# Editing a nanobody against a cold-shock domain

The starting design is a 121-residue nanobody set against a cold-shock DNA-binding domain protein from Alphaproteobacteria.

Target sequence: MTIGTVKFFNTDKGYGFIAPENGGNDSFVHFSAVQQAGMATLSKDQRLSYEVETDRRGKQSAINLASA

Starting nanobody: EVQLVESGGGLVQPGGSLRLSCAASGFTIDSDNGIGWVRRAPGKGEELVAYIVPDKGYTDYADSVKGRFTISADISKNTAYLQMNSLRVEDTAVYYCAKIKIGITFEIDHWGQGTLVTVSS

Predicted starting complex, target first:
């Protein structure tokens, strides 16, 4: 479980990025994860808890979002 | 047809600098289509060292290059750049420009030919 803040969320394109509060790489977040969390959208600076999936090249994506 | 053409690689001494360029055609660098740089060194896997997504000028870097490499894009020329400063021997690799398709996941769907960067005394 990671705590972070939303850097931006592009509502027209349905994606954004979350910056972890403890440092490290940002996590990509798609609108599908936002919907699965029962949220309508994300806002800049919104604080979330989330889990991180990491691909083989080191790119991180956020799942299981919740308000923090 | 999507094409990515890298240039700017070469031999440089440790502590030196190089600037890589990636000229893109067949798509526009925009909020759906980002550009990244992936490097591959012998005996190592692929590492996404930097990428840029034009939405609010978003950029991110691998920890191994933070503070030394800077990615930028010139939208009017549809070209991305990687400024590499304070180069180290471990930065030696073939650097590939990559088109990043942003959808449910973050995926690379097109690659350039690669440009060799050698950091050696």
């Amino acid at each position: 479980m990671t705590i972070g803040t939303v850097k931006f969320f592009n509502t027209d394109k349905g994606y954004g990025f979350i910056a972890p509060e403890n440092g490290g790489n940002d996590s990509f977040v798609h609108f599908s994860a936002v919907q699965q969390a029962g949220m309508a959208t994300l806002s800049k600076d919104q604080r979330l808890s989330y889990e991180v999936e990491t691909d083989r090249r080191g790119k991180q994506s956020a799942i299981n979002l919740a308000s923090a | 047809e999507v094409q990515l053409v890298e240039s700017g690689g070469g031999l440089v001494q440790p502590g030196g600098s190089l600037r890589l360029s990636c000229a893109a055609s067949g798509f526009t660098i925009d909020s759906d289509n980002g550009i990244g740089w992936v490097r591959r060194a012998p005996g190592k896997g692929e590492e996404l060292v930097a990428y840029i997504v034009p939405d609010k000028g978003y950029t991110d870097y691998a920890d191994s290059v933070k503070g030394r490499f800077t990615i930028s894009a010139d939208i009017s020329k549809n070209t991305a750049y990687l400024q590499m400063n304070s180069l180290r021997v471990e930065d030696t690799a073939v650097y590939y420009c990559a088109k990043i398709k942003i959808g449910i996941t973050f995926e690379i769907d097109h690659w350039g030919q690669g440009t060799l960067v050698t950091v050696s005394s």

All structures and outcomes here are computed predictions, not measurements, and real binding may differ. Residues are numbered sequentially along each chain, without an antibody numbering scheme.

The nanobody's CDR2 and CDR3 loops cover an aromatic patch made of target F8, Y15, F17 and F28. CDR1 meets target K13, while the framework rests against target R57 and K59. Each trial edits the best nanobody so far, called the parent sequence.

## Trial 1: Y58I

In CDR2, Y58 lies against target K7, F8, F17 and D26, hydrogen bonding to D26. Does Y58I do anything to predicted binding?

Result: Yes, it weakens it, and Y58 stays. The variant cannot be placed reliably, but isoleucine probably suffers from having neither a ring nor a hydroxyl.

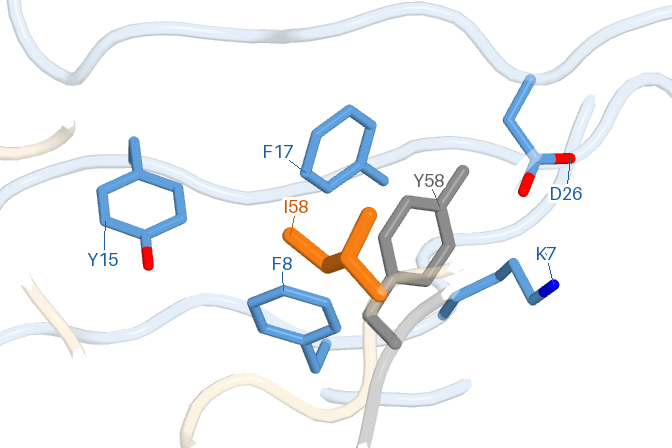
Y58I overlaid on the parent pose, with the old side chain gray, the new one orange, and target K7, F8, Y15, F17 and D26 blue. Here and below, any dashes link polar atoms that lie close in one sampled model; a bond that most other predictions lack is treated as absent in the text.

## Trial 2: I102V

I102 in CDR3 touches target Y15 and F28. Does I102V tighten or loosen the modelled complex?

Result: It loosens it, so the edit is dropped. The resulting pose is uncertain. Valine is one carbon smaller and may not reach those rings as well.

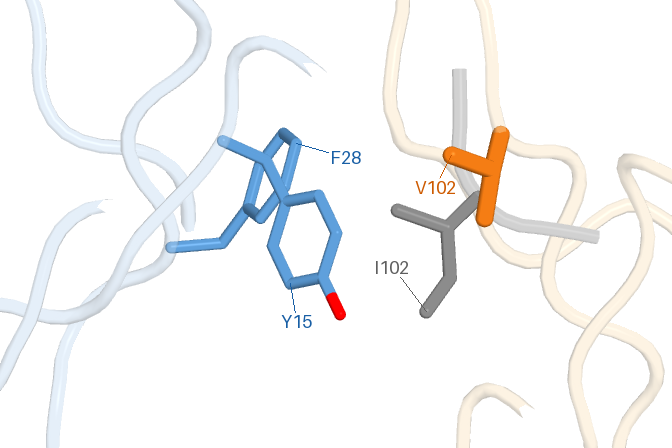
I102V beside target Y15 and F28.

## Trial 3: V53Y

V53 in CDR2 leans on target Y15. Relative to the parent sequence, is V53Y predicted to bind more tightly or more loosely?

Result: Neither; predicted affinity is about the same, and V53 stays. No dependable structure shows where the larger side chain goes.

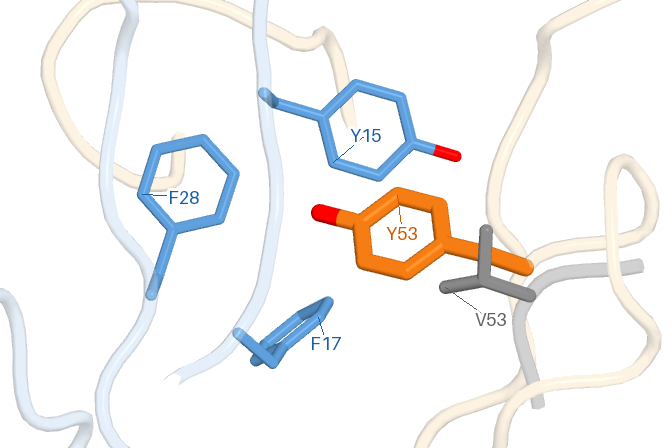
V53Y with target Y15, F17 and F28.

## Trial 4: Y58L

Y58L puts leucine in place of the CDR2 ring that meets target K7, F8, F17 and D26. Does computed binding rise?

Result: No, it falls, and tyrosine is kept. The docking is unclear, but leucine faring like isoleucine suggests that hydrophobicity alone is not enough here.

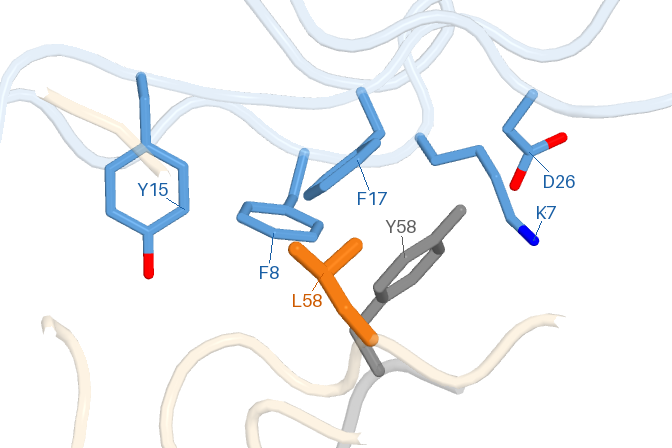
Y58L overlaid on the parent pose, near target K7, F8, Y15, F17 and D26.

## Trial 5: F106W

F106 in CDR3 sits against target F28 and K59. Might F106W be expected to bind more poorly?

Result: No; it is predicted to bind better, and it becomes the parent sequence. Tryptophan keeps those neighbours, reaches target F17, and hydrogen bonds to target S61 and the backbone of Q60. Its own backbone bonds to target K59.

Elsewhere, the backbone of nanobody Y61 gains a hydrogen bond to target N25, while nanobody Y51 lets go of K59. The likely advantage is a broader ring that also carries an NH donor, suiting a spot where aromatic and polar groups meet.

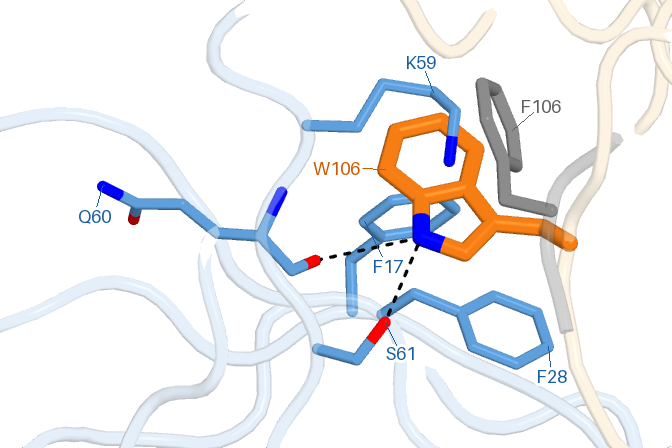
F106W among target F17, F28, K59, Q60 and S61.

## Trial 6: G103S

The backbone of G103 in CDR3 hydrogen bonds to target H30. Does G103S improve predicted recognition of the target?

Result: No; it is essentially unaffected, and glycine stays. Serine only grazes target F28 and H30, suggesting that the original bond contributes little.

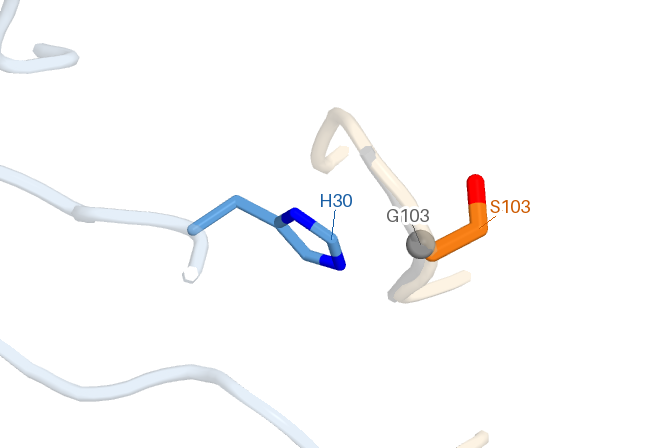
G103S next to target H30.

## Trial 7: W106Y

W106 nestles against target F17, F28 and K59, with hydrogen bonds to K59, Q60 and S61. Does W106Y change modelled binding at all?

Result: Yes, it weakens it greatly, so W106 remains. No trustworthy pose emerges. Tyrosine is also an aromatic donor, but its smaller ring presumably puts the donor in a different place.

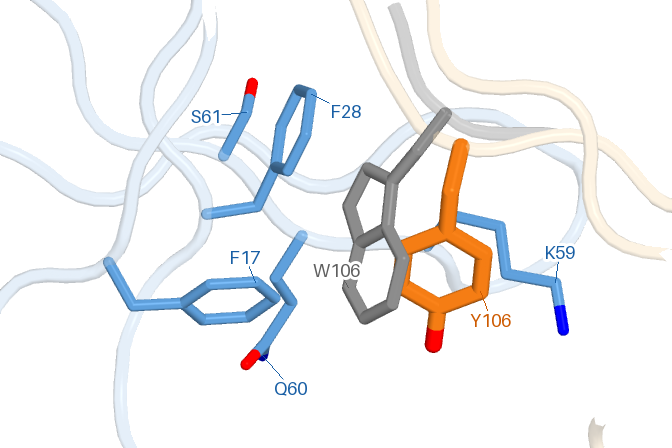
W106Y with target F17, F28, K59, Q60 and S61.

## Trial 8: S31M

S31 in CDR1 hydrogen bonds through its backbone to target Y15. In the model, does S31M tighten or loosen the complex?

Result: It tightens it, and the edit is carried forward. Methionine preserves the backbone bond and settles against target N10, K13 and Y15, while nanobody Y58 regains contact with target K7. The longer, flexible side chain probably helps by covering more surface.

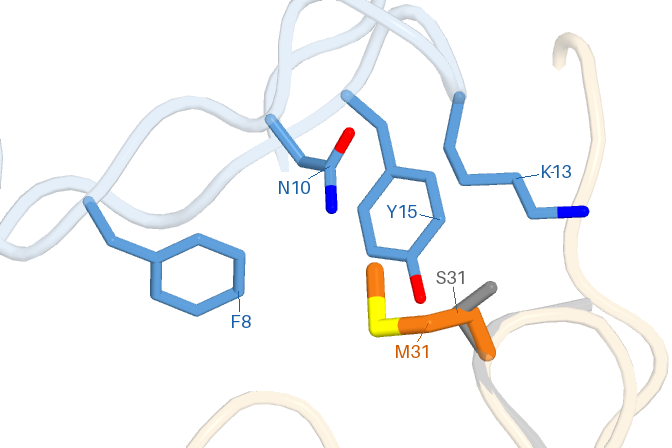
S31M near target F8, N10, K13 and Y15.

## Trial 9: D55Y

D55 in CDR2 touches target F8 and hydrogen bonds to N10. Is the D55Y variant a tighter or looser binder in the prediction?

Result: Tighter, and Y55 joins the parent sequence. Tyrosine gives up the hydrogen bond and lies against target F8 and N10. A ring plausibly suits the neighbouring phenylalanine better than a charged group that prefers water.

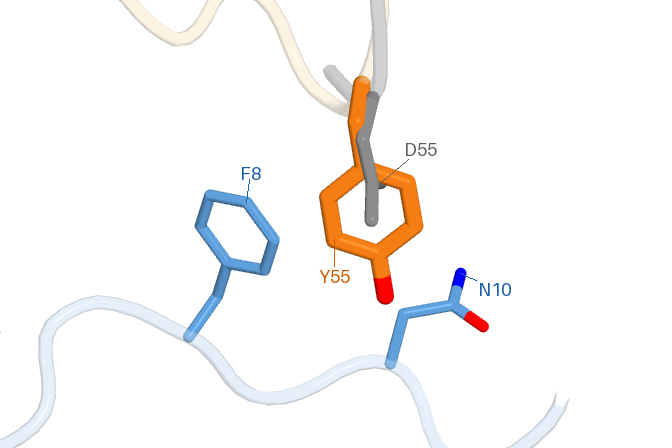
D55Y beside target F8 and N10.

## Trial 10: Y55N

Y55N swaps the ring now covering target F8 and N10 for a small amide. Does predicted binding rise?

Result: No, it falls sharply, and Y55 stays. Asparagine finds no lasting contact, and nanobody Y58 loses its packing against target D26. This suggests that tyrosine's benefit comes from its ring, beyond simply removing a charge.

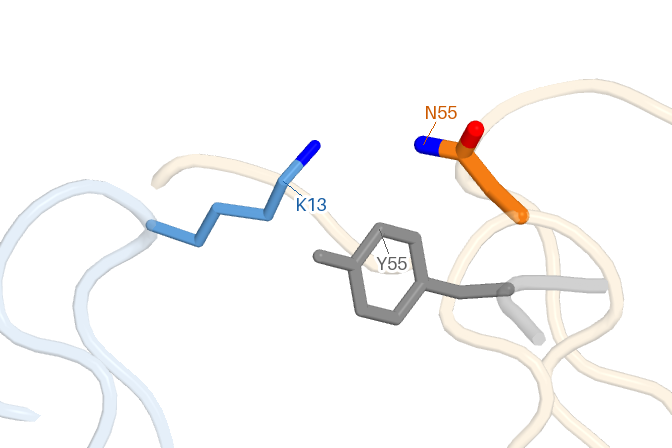
Y55N with the parent overlaid on the new pose, showing target K13.

## Trial 11: K56E

K56 in CDR2 has no persistent contact with the target. Might the charge reversal K56E be expected to hurt binding?

Result: No; better binding is expected, and E56 enters the parent sequence. Glutamate has no stable partner either, so contacts do not explain the gain. Longer-range electrostatics or a change in loop shape could be involved.

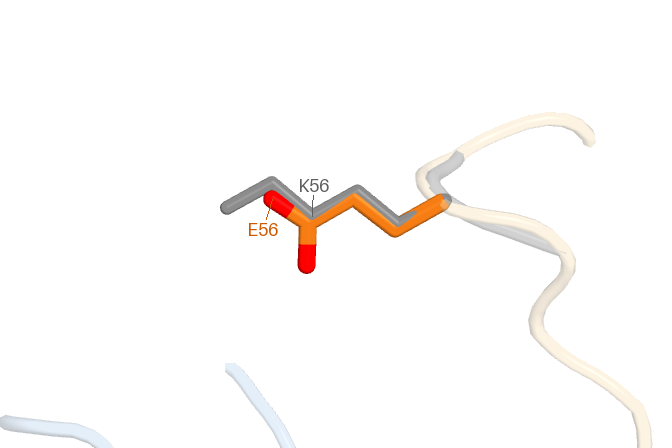
K56E, with no target residue close enough to draw.

## Trial 12: Y58I

In the updated parent sequence, Y58 still spans target K7, F8 and F17 and bonds to D26. Does Y58I improve modelled recognition in this setting?

Result: No, it worsens greatly, and the edit is discarded. Again the pose is unresolved. The gains elsewhere apparently cannot stand in for this tyrosine.

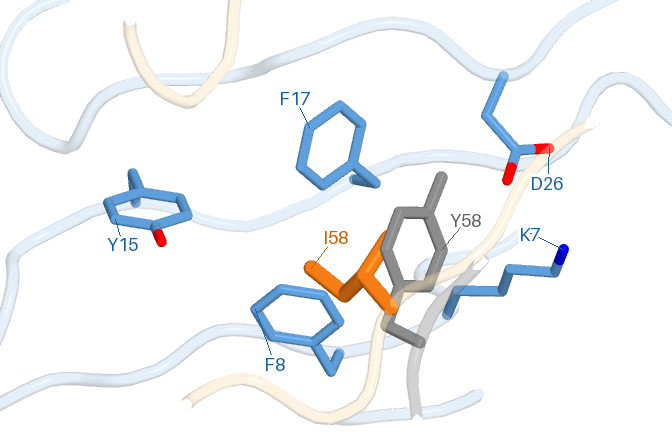
Y58I superimposed on the parent pose, with target K7, F8, Y15, F17 and D26.

## Trial 13: Y55S

Y55S replaces the CDR2 ring against target F8 and N10 with a short, polar side chain. Does it have any effect on computed binding?

Result: Yes, it weakens it severely, so Y55 is retained. Serine only brushes target K13 and Y15. Nanobody E56 takes up contact with target F8 and N10, while M31 loses its packing on target N10 and K13 and its bond to Y15. Removing the ring seems to shift CDR1 as well as CDR2.

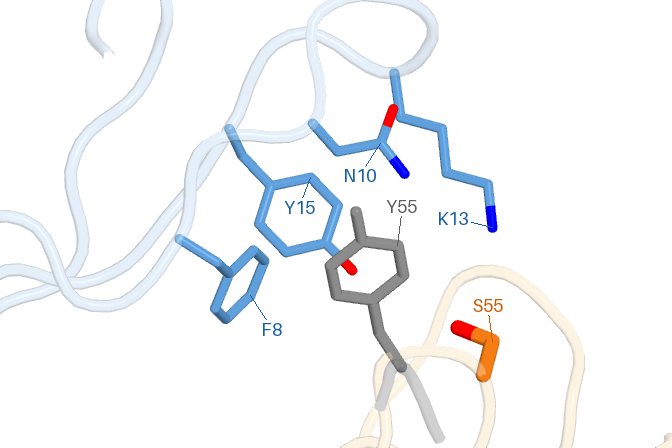
Y55S with target F8, N10, K13 and Y15.

## Trial 14: I102M

I102 in CDR3 still rests on target Y15 and F28. Does I102M tighten or loosen the predicted complex?

Result: Neither; it holds about as well, and isoleucine stays. Methionine keeps those contacts and adds target F17. Taken with valine, this suggests that the site needs enough hydrophobic bulk but gains little from extra reach.

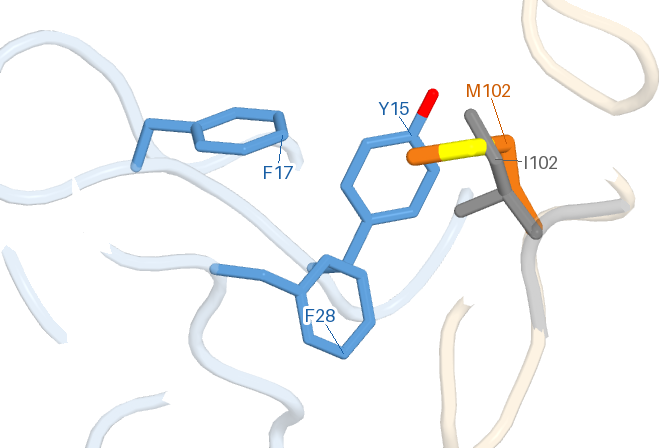
I102M near target Y15, F17 and F28.

## Trial 15: D32I

D32 in CDR1 forms a salt bridge with target K13. Is D32I modelled as a tighter or looser binder than the parent sequence?

Result: Looser, so D32 is kept. Isoleucine makes only glancing contact with K13. The lost charge pairing probably outweighs a new hydrogen bond from nanobody K66 to the backbone of target G24.

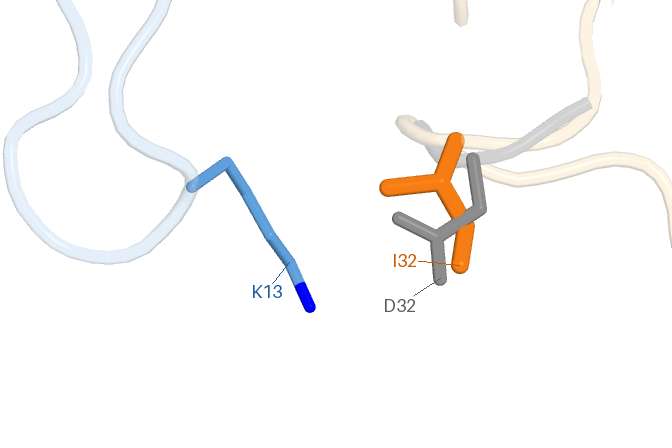
D32I beside target K13.

## Trial 16: W106F

W106 contacts target F17, F28, K59, Q60 and S61. Does predicted binding rise when W106F restores the original residue?

Result: No, it drops steeply, and tryptophan stays. Phenylalanine still meets target F17, F28 and K59 and keeps the backbone bond to K59, but the bonds to Q60 and S61 vanish, a likely cause of the drop. Nanobody D60 also loses its hydrogen bond to target N25, while K66 gains one to the target's G24 backbone.

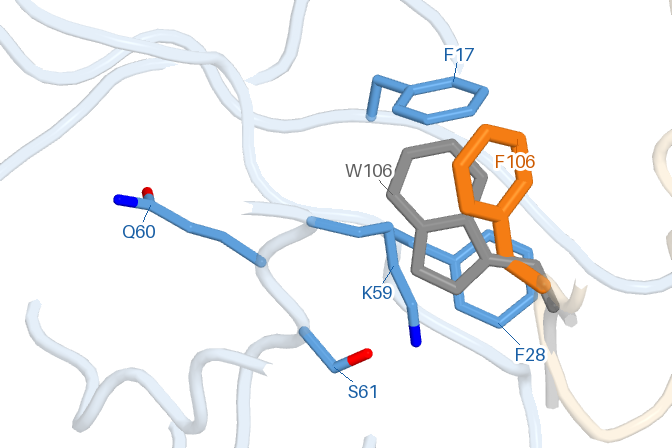
W106F among target F17, F28, K59, Q60 and S61.

## Trial 17: V53K

V53 in CDR2 now only skims target Y15 and F17. Might the V53K variant be expected to bind more poorly?

Result: Yes, much poorer binding is expected, and valine remains. The model settles on no clear arrangement. Since bulky tyrosine is tolerated in the starting design, the trouble may be burying a charge beside the aromatic patch.

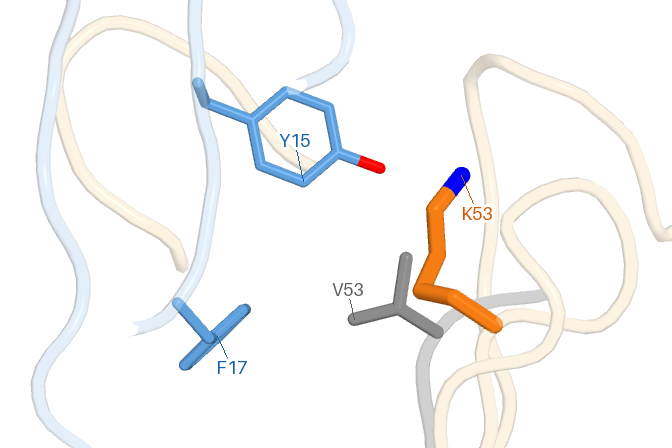
V53K near target Y15 and F17.

## Trial 18: Y58E

Y58E puts an acid where tyrosine touches target K7, F8 and F17 and bonds to D26. Does it improve predicted recognition?

Result: No, it makes it far worse, and Y58 is retained. Although the geometry is uncertain, glutamate lacks the ring, as isoleucine and leucine do, and may also repel target D26.

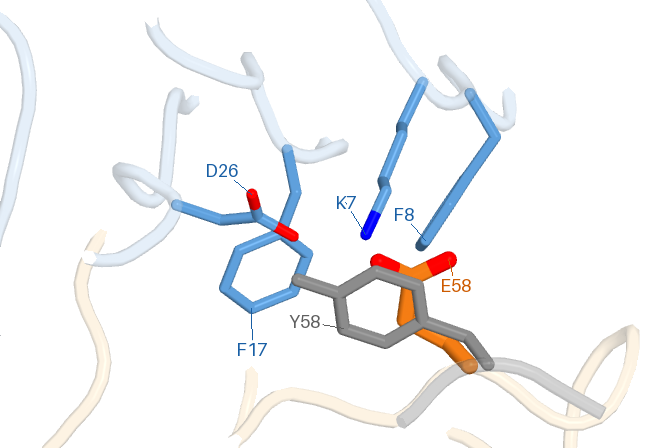
Y58E overlaid on the parent pose, with target K7, F8, F17 and D26.

## Trial 19: W106Q

W106 covers target F17, F28 and K59 and bonds to Q60 and S61. Does W106Q, which offers a flexible amide, alter modelled binding?

Result: Yes, it weakens it greatly, and the parent sequence stands. Glutamine keeps contact with target F17, F28 and K59, including the backbone bond, but misses Q60 and S61. Nanobody M31 picks up target F8, while framework V38 loses target R57. The site seems to need a donor held in place by tryptophan's large, rigid ring.

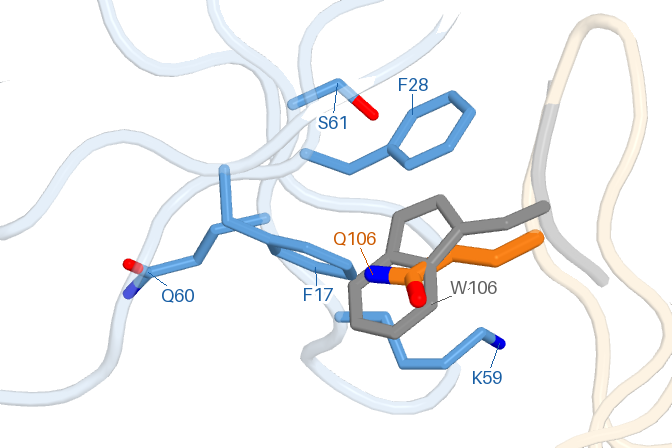
W106Q with target F17, F28, K59, Q60 and S61.

## The final design: S31M, D55Y, K56E and F106W

The best design carries these four edits. It is predicted to bind far better than the start, and its interface is modelled with confidence.

Final nanobody: EVQLVESGGGLVQPGGSLRLSCAASGFTIDMDNGIGWVRRAPGKGEELVAYIVPYEGYTDYADSVKGRFTISADISKNTAYLQMNSLRVEDTAVYYCAKIKIGITWEIDHWGQGTLVTVSS

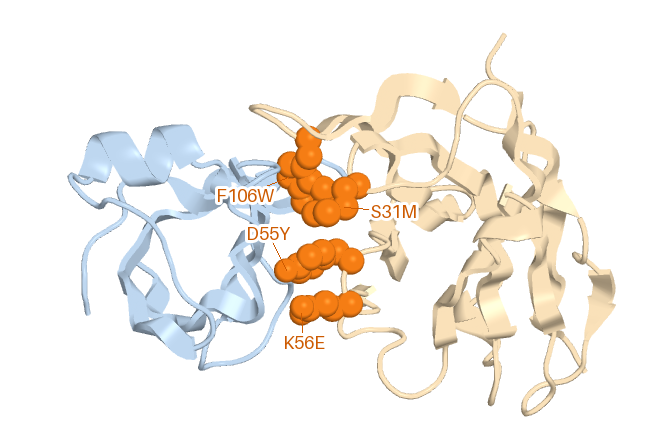
The whole final complex, with the target pale blue, the nanobody pale orange, and side chains that differ from the start as orange spheres.

## What this target wants from a binder

The predictions favor aromatic side chains over the target's aromatic patch. Nanobody W106 covers target F17 and F28 while bonding to Q60 and S61. Nanobody Y58 similarly combines packing on target F8 and F17 with a bond to D26, and Y55 lies over target F8 and N10.

Around this core, they favor methionine at nanobody position 31, an acid at 32 to pair with target K13, and isoleucine or methionine at 102. Glutamate is preferred to lysine at 56, for reasons the contacts leave open. Framework E46 forms salt bridges with target R56 and R57, though no trial tests their importance.

The changes to avoid, according to the predictions, are aliphatic or acidic residues at 58, small polar ones at 55, lysine at 53 and a smaller side chain at 102. At 106, even phenylalanine and tyrosine are poor substitutes for tryptophan.